Scientist: Which surface does this 63-residue minibinder cover on its target, a homing endonuclease LAGLIDADG domain-containing protein from the Microgenomates group?

The target is: MNESNTRNTGGTDVYKIALELIGRDFLSDSYVISRSKYDISYIKRPSLKHILTILKPILYNKKMKEGVVISSENIIRQKELIYIIFGNTKRRAYQIEKEMTRLLEN

The starting binder is: PNLRKPKKGSRVTAVSFVEGDEIRVYMASLDKKTGEVYFLPIDLDALEGVDNPQAFLQKIVNQ

A model of the two together, with the target as the first chain:
């Protein structure tokens, strides 16, 4: 079951881009979480490279077909992240999101 | 993915995933009129020390 919890159209653009990047064939069995205004103001000097390095363990992995795709352009300047999570189950998708927040808050 | 450079003047975003134990970053844009998505790979190390990656990517697209 695919679901979106976005409150703006920015998440829609990232979702479409992610689908084209990773392919559409596996979405029939994936649970999707989409967030467009995740606040990261608690990170004093966020850089894209640093954030991606921290999140590497849960970034989308084409072999695992699970993980987070980050869109970080204006979002880092605004101290917000746009992200899409693909999980093989609903439980996995939310576990990945929880791990993402844990990694970012460390 | 279709590796075609985003069109000059396009609004771009960085998207990322892991492939082969390495982080891959793409500069991407969506043409809302046609639904086409454009991708250009970006070296993660090229983002080292970049305080505003969006402005950096936008300069690349607009050149």
């Amino acid at each position: 079951m695919n679901e979106s919890n976005t409150r703006n159209t920015g998440g829609t653009d990232v979702y479409k881009i992610a689908l084209e990047l990773i392919g559409r064939d596996f979405l029939s069995d994936s649970y999707v979480i989409s967030r467009s205004k995740y606040d990261i103001s608690y990170i004093k000097r966020p850089s894209l490279k640093h954030i991606l390095t921290i999140l590497k363990p849960i970034l989308y992995n084409k072999k695992m077909k699970e993980g987070v795709v980050i869109s970080s352009e204006n979002i880092i300047r605004q101290k917000e992240l746009i992200y899409i999570i693909f999980g093989n189950t609903k439980r996995r998708a939310y576990q990945i999101e929880k791990e993402m927040t844990r990694l970012l808050e460390n | 993915p279709n590796l075609r450079k985003p069109k000059k003047g396009s609004r771009v975003t960085a998207v990322s995933f892991v492939e082969g134990d390495e982080i891959r970053v793409y500069m991407a844009s969506l043409d809302k009129k046609t639904g086409e998505v454009y991708f250009l790979p970006i070296d993660l190390d090229a983002l080292e020390g970049v305080d505003n990656p969006q402005a950096f990517l936008q300069k690349i697209v607009n050149q």

Colleague: It covers hydrophobic patches on the target's helices, a neighboring strand and loops bearing charged residues. All structures and binding effects here are a model's predictions, plausible but unmeasured.

Scientist: Binder L30 rests against target D13 and K16. Would L30I mature affinity?

Colleague: No, predicted affinity stays flat. Isoleucine also reaches target I17, but binder K32 loses its salt bridge to target D13, perhaps offsetting that.

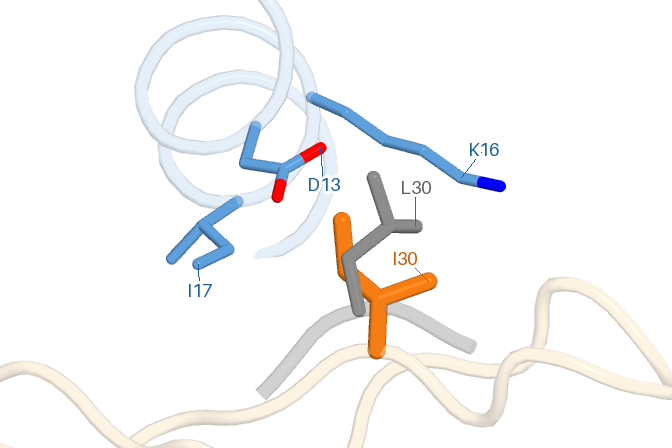
L30I beside target D13, K16 and I17, with the old side chain gray, the new orange and target residues blue. The close-ups each come from a single predicted structure, whose polar contacts are dashed; the description keeps to bonds found in a majority of the models.

Scientist: Binder F17, on the first strand, touches target L21, Y60 and K62. How does F17G rank?

Colleague: Level with the starting design in predicted binding. Glycine only grazes target L59 and Y60, while binder S16 gains a backbone hydrogen bond to target I70. The ring seems to offer little net benefit.

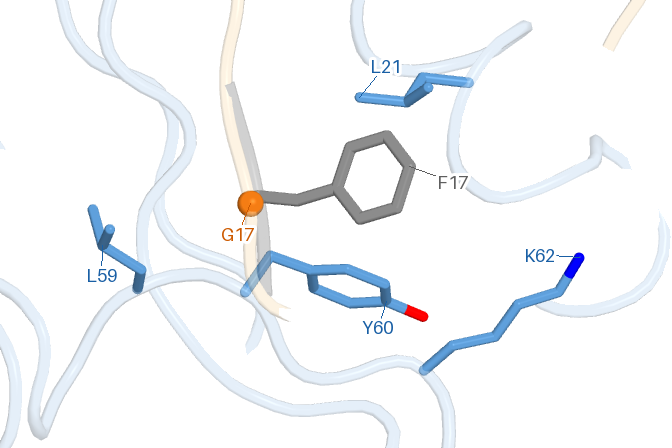
F17G with target L21, L59, Y60 and K62.

Scientist: Binder loop residue E48 forms a salt bridge with target K49. What does E48D do?

Colleague: It leaves modelled binding unchanged. Aspartate keeps the bridge, so the shorter acid apparently suffices.

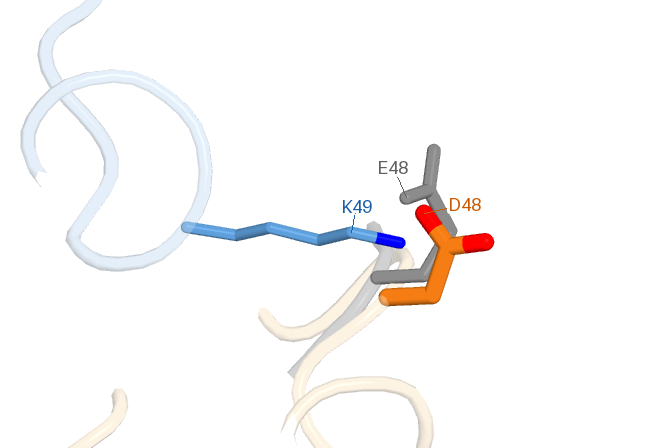
E48D beside target K49.

Scientist: Binder K32, in another loop, pairs with target D13. Is the binder improved by K32Q?

Colleague: It appears not; predicted binding holds steady. A hydrogen bond to the same aspartate replaces the salt bridge and may compensate.

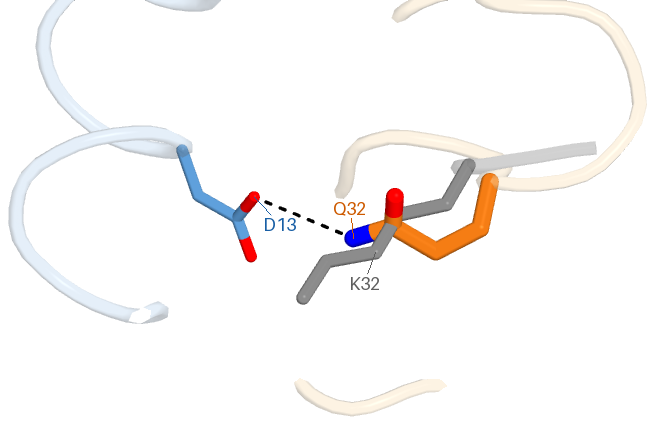
K32Q beside target D13.

Scientist: Binder I23, on the second strand, nestles against target L52, K56 and L59. Would I23F mature affinity?

Colleague: No, it erodes predicted affinity. Phenylalanine keeps those partners, but binder L47 and E48 lose packing against target L48 and K49. The larger ring may disturb the neighboring fit.

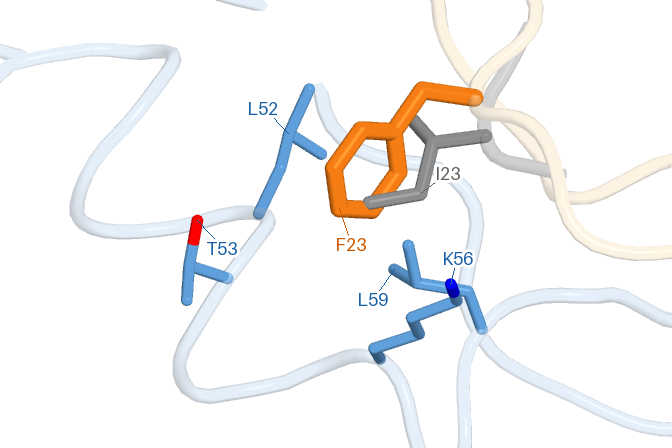
I23F among target L52, T53, K56 and L59.

Scientist: Q54, in the binder's helix, lies against target E73. Where does Q54W rank?

Colleague: Level with the starting design, by prediction. Tryptophan meets the same glutamate, and its extra bulk apparently finds nothing useful.

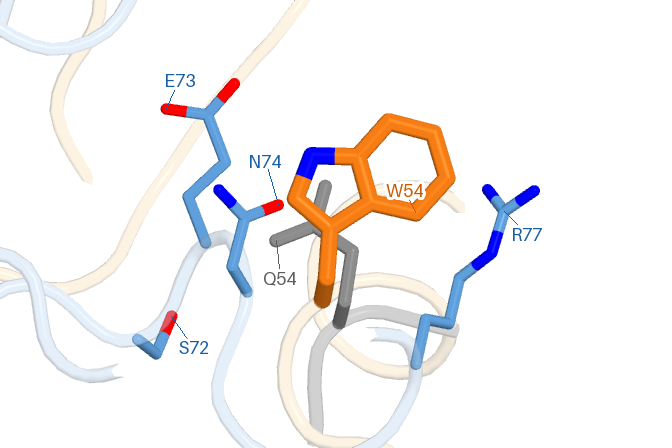
Q54W with target S72, E73, N74 and R77.

Scientist: Binder loop residue N52 has no stable partner, and P53, in the adjoining helix, touches target L48. Explain what N52D+P53L does.

Colleague: It enhances predicted binding, making this the best design so far. Binder D52 hydrogen-bonds to target N74 and forms a salt bridge with target R77. Binder L53 touches target L48, S72 and E73, with a backbone hydrogen bond to target N74. Charge pairing and broader packing could both help, but neither substitution is tested alone.

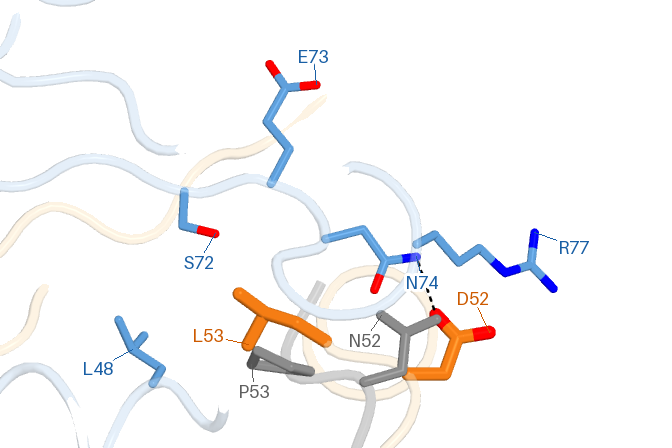
N52D+P53L with target L48, S72, E73, N74 and R77.

Scientist: In that design, binder loop residue R11 pairs with target E73, while strand residue S16 touches target L52 and bonds to target I70. Does R11K+S16A improve it?

Colleague: It appears not; computed binding is similar. Lysine loses the salt bridge, suggesting it is dispensable. Alanine retains the packing and the hydrogen bond, which needs only backbone atoms.

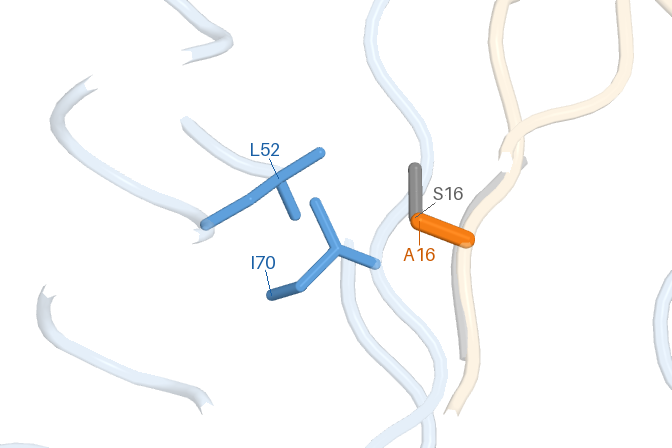
S16A beside target L52 and I70.

Scientist: Binder S16 shares target L52 with binder V25, which just brushes it from the second strand. Would S16W+V25W mature affinity?

Colleague: No, predicted affinity falls sharply. Both tryptophans contact target L48 and L52, and binder W16 also meets target I70, S72 and I75. However, binder R11 loses its salt bridge and binder V15 leaves target L21. Two bulky rings may crowd the sheet out of position.

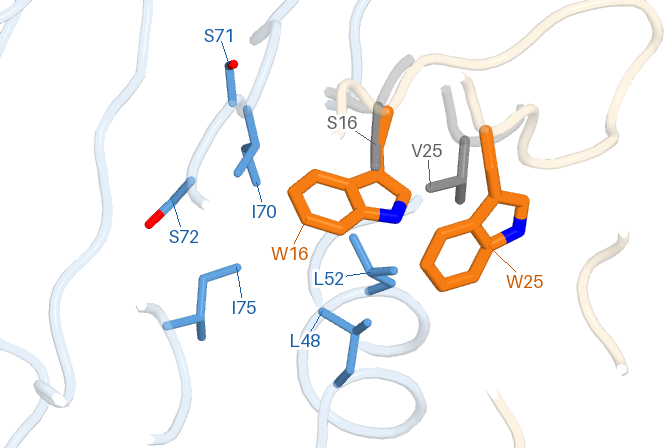
S16W+V25W with target L48, L52, I70, S71, S72 and I75.

Scientist: Next to that lightly engaged V25, binder Y26 touches target L21. How does V25L+Y26F rank?

Colleague: Below the best design so far in predicted binding. Leucine skims target L48 and L52, and phenylalanine keeps target L21. Binder E19 loses its salt bridge to target K62, which may contribute, but neither substitution can be singled out.

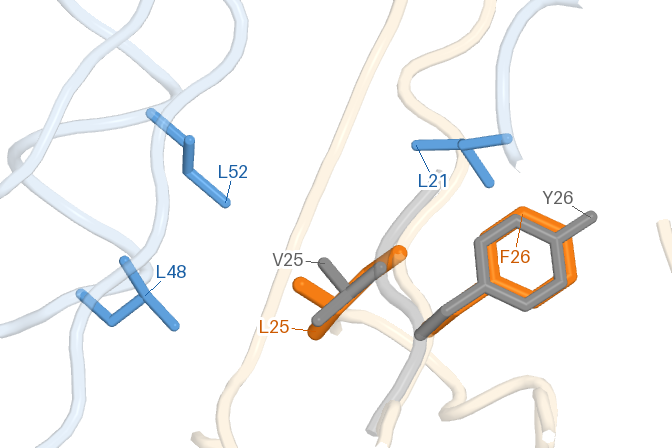
V25L+Y26F with target L21, L48 and L52.

Scientist: Binder L40, on the third strand, makes no lasting target contact. What does L40Y do?

Colleague: It leaves expected binding unchanged. Tyrosine finds no partner either, probably because the position lies outside the interface.

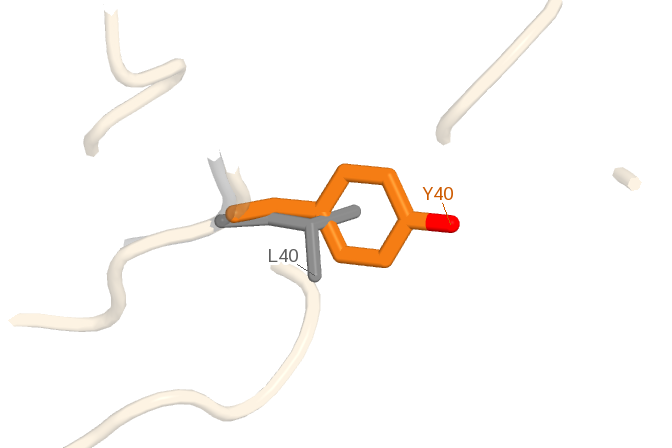
L40Y, with no target residue near enough to draw.

Scientist: Binder E48 still pairs with target K49. Does E48D improve the design carrying N52D+P53L?

Colleague: It appears not; the prediction hardly moves. This time aspartate keeps the contact but loses the salt bridge, suggesting that bridge matters little.

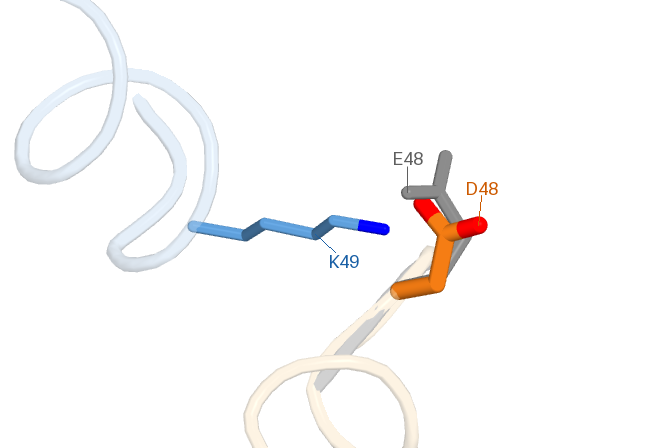
E48D next to target K49.

Scientist: Binder F39, on the third strand, leans on target L21. Is F39L affinity-maturing?

Colleague: No, modelled affinity stays flat. Leucine preserves that hydrophobic contact, so an aromatic ring seems unnecessary.

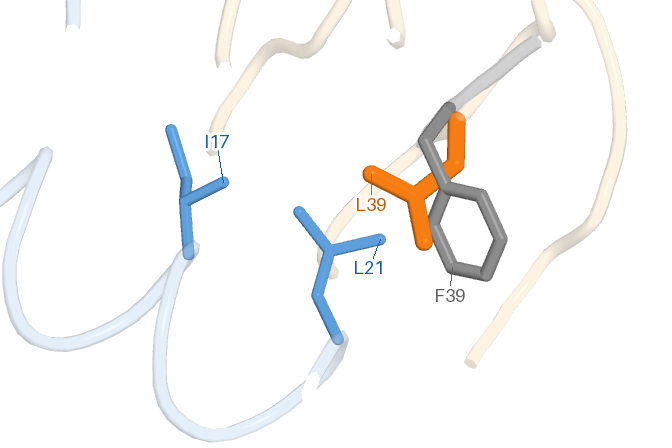
F39L with target I17 and L21.

Scientist: Back at binder I23, against target L52, K56 and L59, where does I23E rank?

Colleague: Far below the best design so far in predicted binding. Glutamate keeps only target K56, with no salt bridge. A charge probably suits the two leucines poorly; together with I23F, this suggests both hydrophobicity and shape matter.

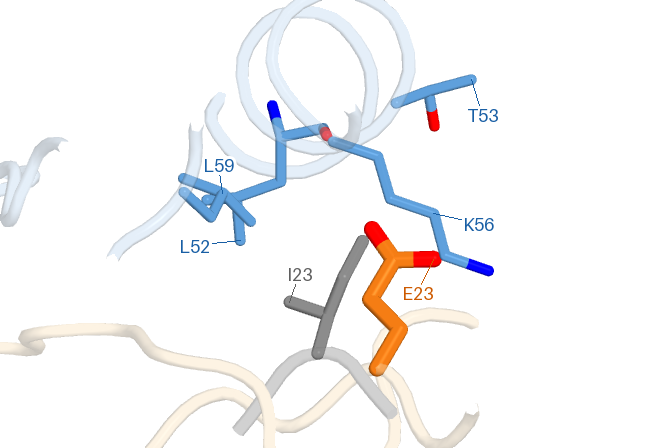
I23E among target L52, T53, K56 and L59.

Scientist: Binder T13, on the first strand, hydrogen-bonds to target S71 and the backbone of target S72. What does T13I do?

Colleague: It leaves predicted binding about the same. Isoleucine instead meets target V14 and I17, while binder A14 gains a backbone hydrogen bond to target S71. These gains may balance the lost bonds.

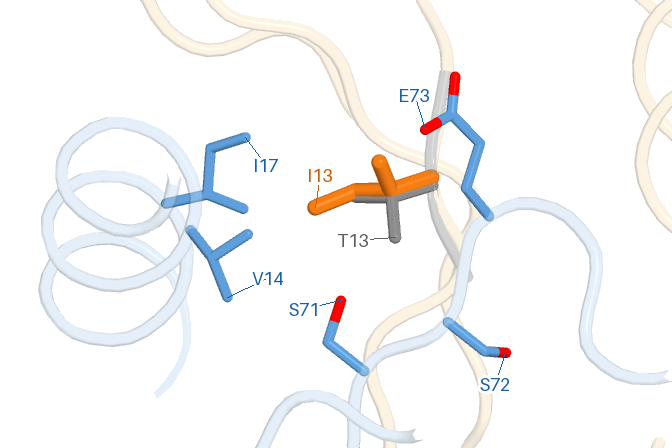
T13I with target V14, I17, S71, S72 and E73.

Scientist: Binder F17 now touches target L21, I22, Y60 and K62. Is the binder improved by F17I?

Colleague: It appears so: predicted binding strengthens, and F17I is carried forward. Isoleucine keeps all but target I22, while binder P1, V15 and F39 gain contacts with target L21, S71 and I17, respectively. A compact, beta-branched residue suits a strand and may let the sheet settle better.

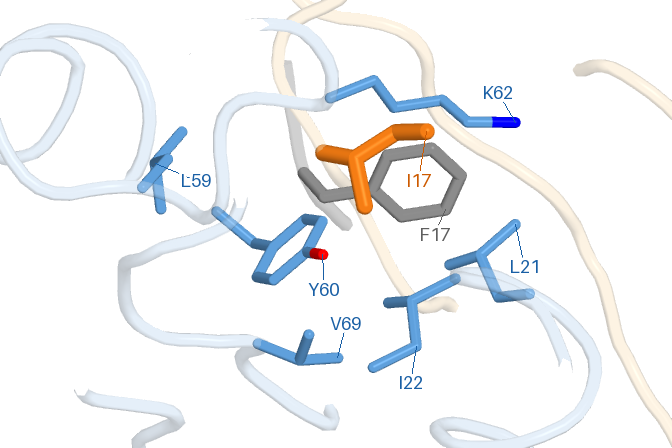
F17I with target L21, I22, L59, Y60, K62 and V69.

Scientist: Binder loop residue L44 touches target K49, and binder L53 touches target L48 and S72. Would L44Q+L53Y mature affinity?

Colleague: No, computed affinity stays flat. Tyrosine adds target I75 and I76 and hydrogen-bonds to the backbone of target L48. Glutamine only grazes target K49 and L52, and binder E48 loses its salt bridge. Gains and losses may cancel.

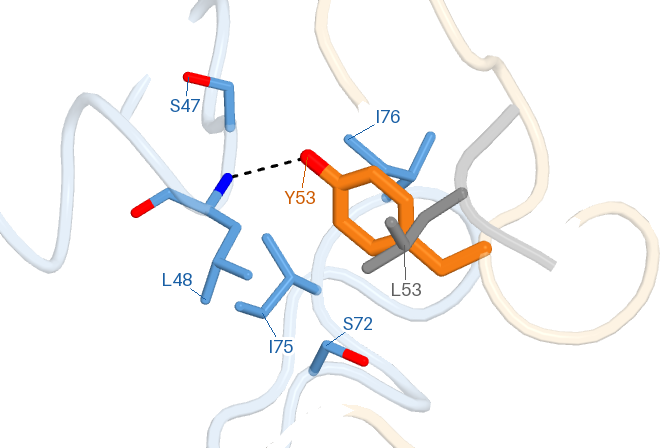
L53Y with target S47, L48, S72, I75 and I76.

Scientist: Binder I17 contacts target L21, Y60 and K62, while K59, in the binder's helix, has no regular partner. How does I17G+K59S rank?

Colleague: Below the best design so far in modelled binding. Serine stays unengaged, glycine merely brushes target L59 and Y60, and binder V18 loses a backbone hydrogen bond to target K62. Glycine plausibly gives up isoleucine's advantage over phenylalanine, though K59S could contribute.

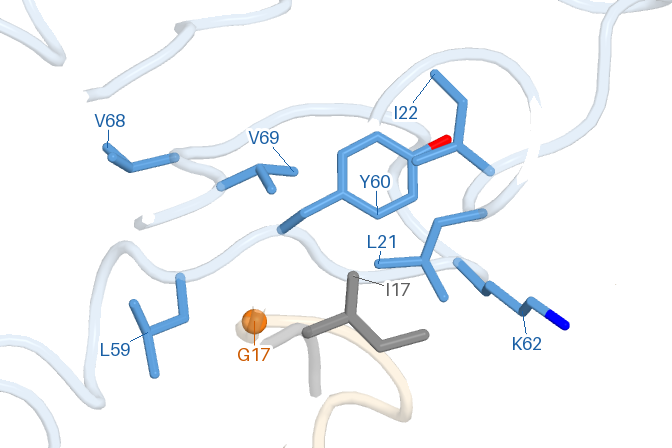
I17G with target L21, I22, L59, Y60, K62, V68 and V69.

Scientist: Binder Q54 now scarcely reaches target E73. Explain what Q54D does.

Colleague: It enhances predicted binding and is kept. Aspartate lightly touches target E73, I76 and R77. Binder L53 trades target S72 for I76, and binder T13 gains a hydrogen bond to the backbone of target E73. An acid may favor the helix's start or the nearby arginine, but its faint contacts do not settle the cause.

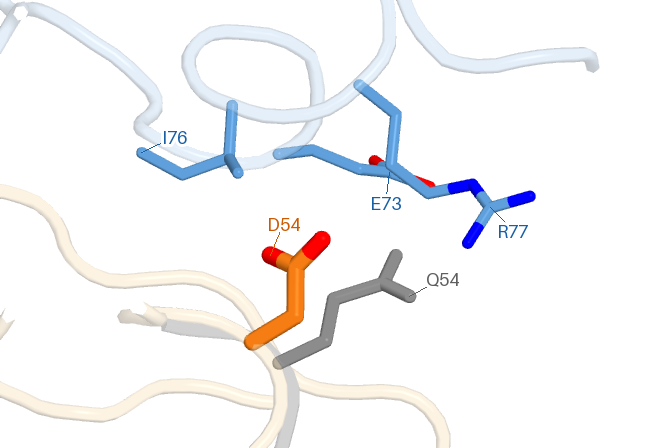
Q54D with target E73, I76 and R77.

Scientist: Which variant is best overall?

Colleague: F17I+N52D+P53L+Q54D, predicted to bind far better than the start, with a confidently modelled interface.

Its sequence is: PNLRKPKKGSRVTAVSIVEGDEIRVYMASLDKKTGEVYFLPIDLDALEGVDDLDAFLQKIVNQ

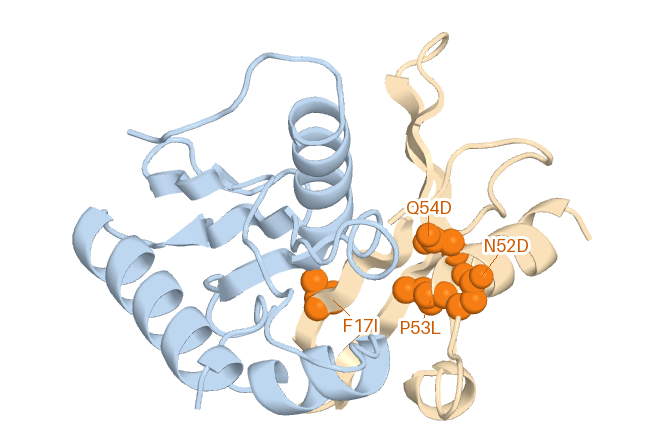
The final complex, with the target pale blue, the binder pale orange and substituted side chains as orange spheres.

Scientist: What does this target want from a binder?

Colleague: The predictions favor a sheet with compact hydrophobic side chains: binder I23 against target L52, K56 and L59, and binder I17 against target L21, Y60 and K62. Binder V15, Y26, A28, V37 and F39 cover the patch around target I17 and L21, while binder A14 and V18 supply backbone hydrogen bonds.

Around the start of the binder's helix, they favor D52 and L53 as a pair, plus D54. The leucine ends up against target L48 and I76, although binder D52 keeps no firm contact in the final model.

Binder positions 30, 32, 39 and 48 tolerate similar residues without predicted gain. The predictions argue against glutamate or phenylalanine at binder position 23, paired tryptophans at 16 and 25, and the combinations V25L+Y26F and I17G+K59S.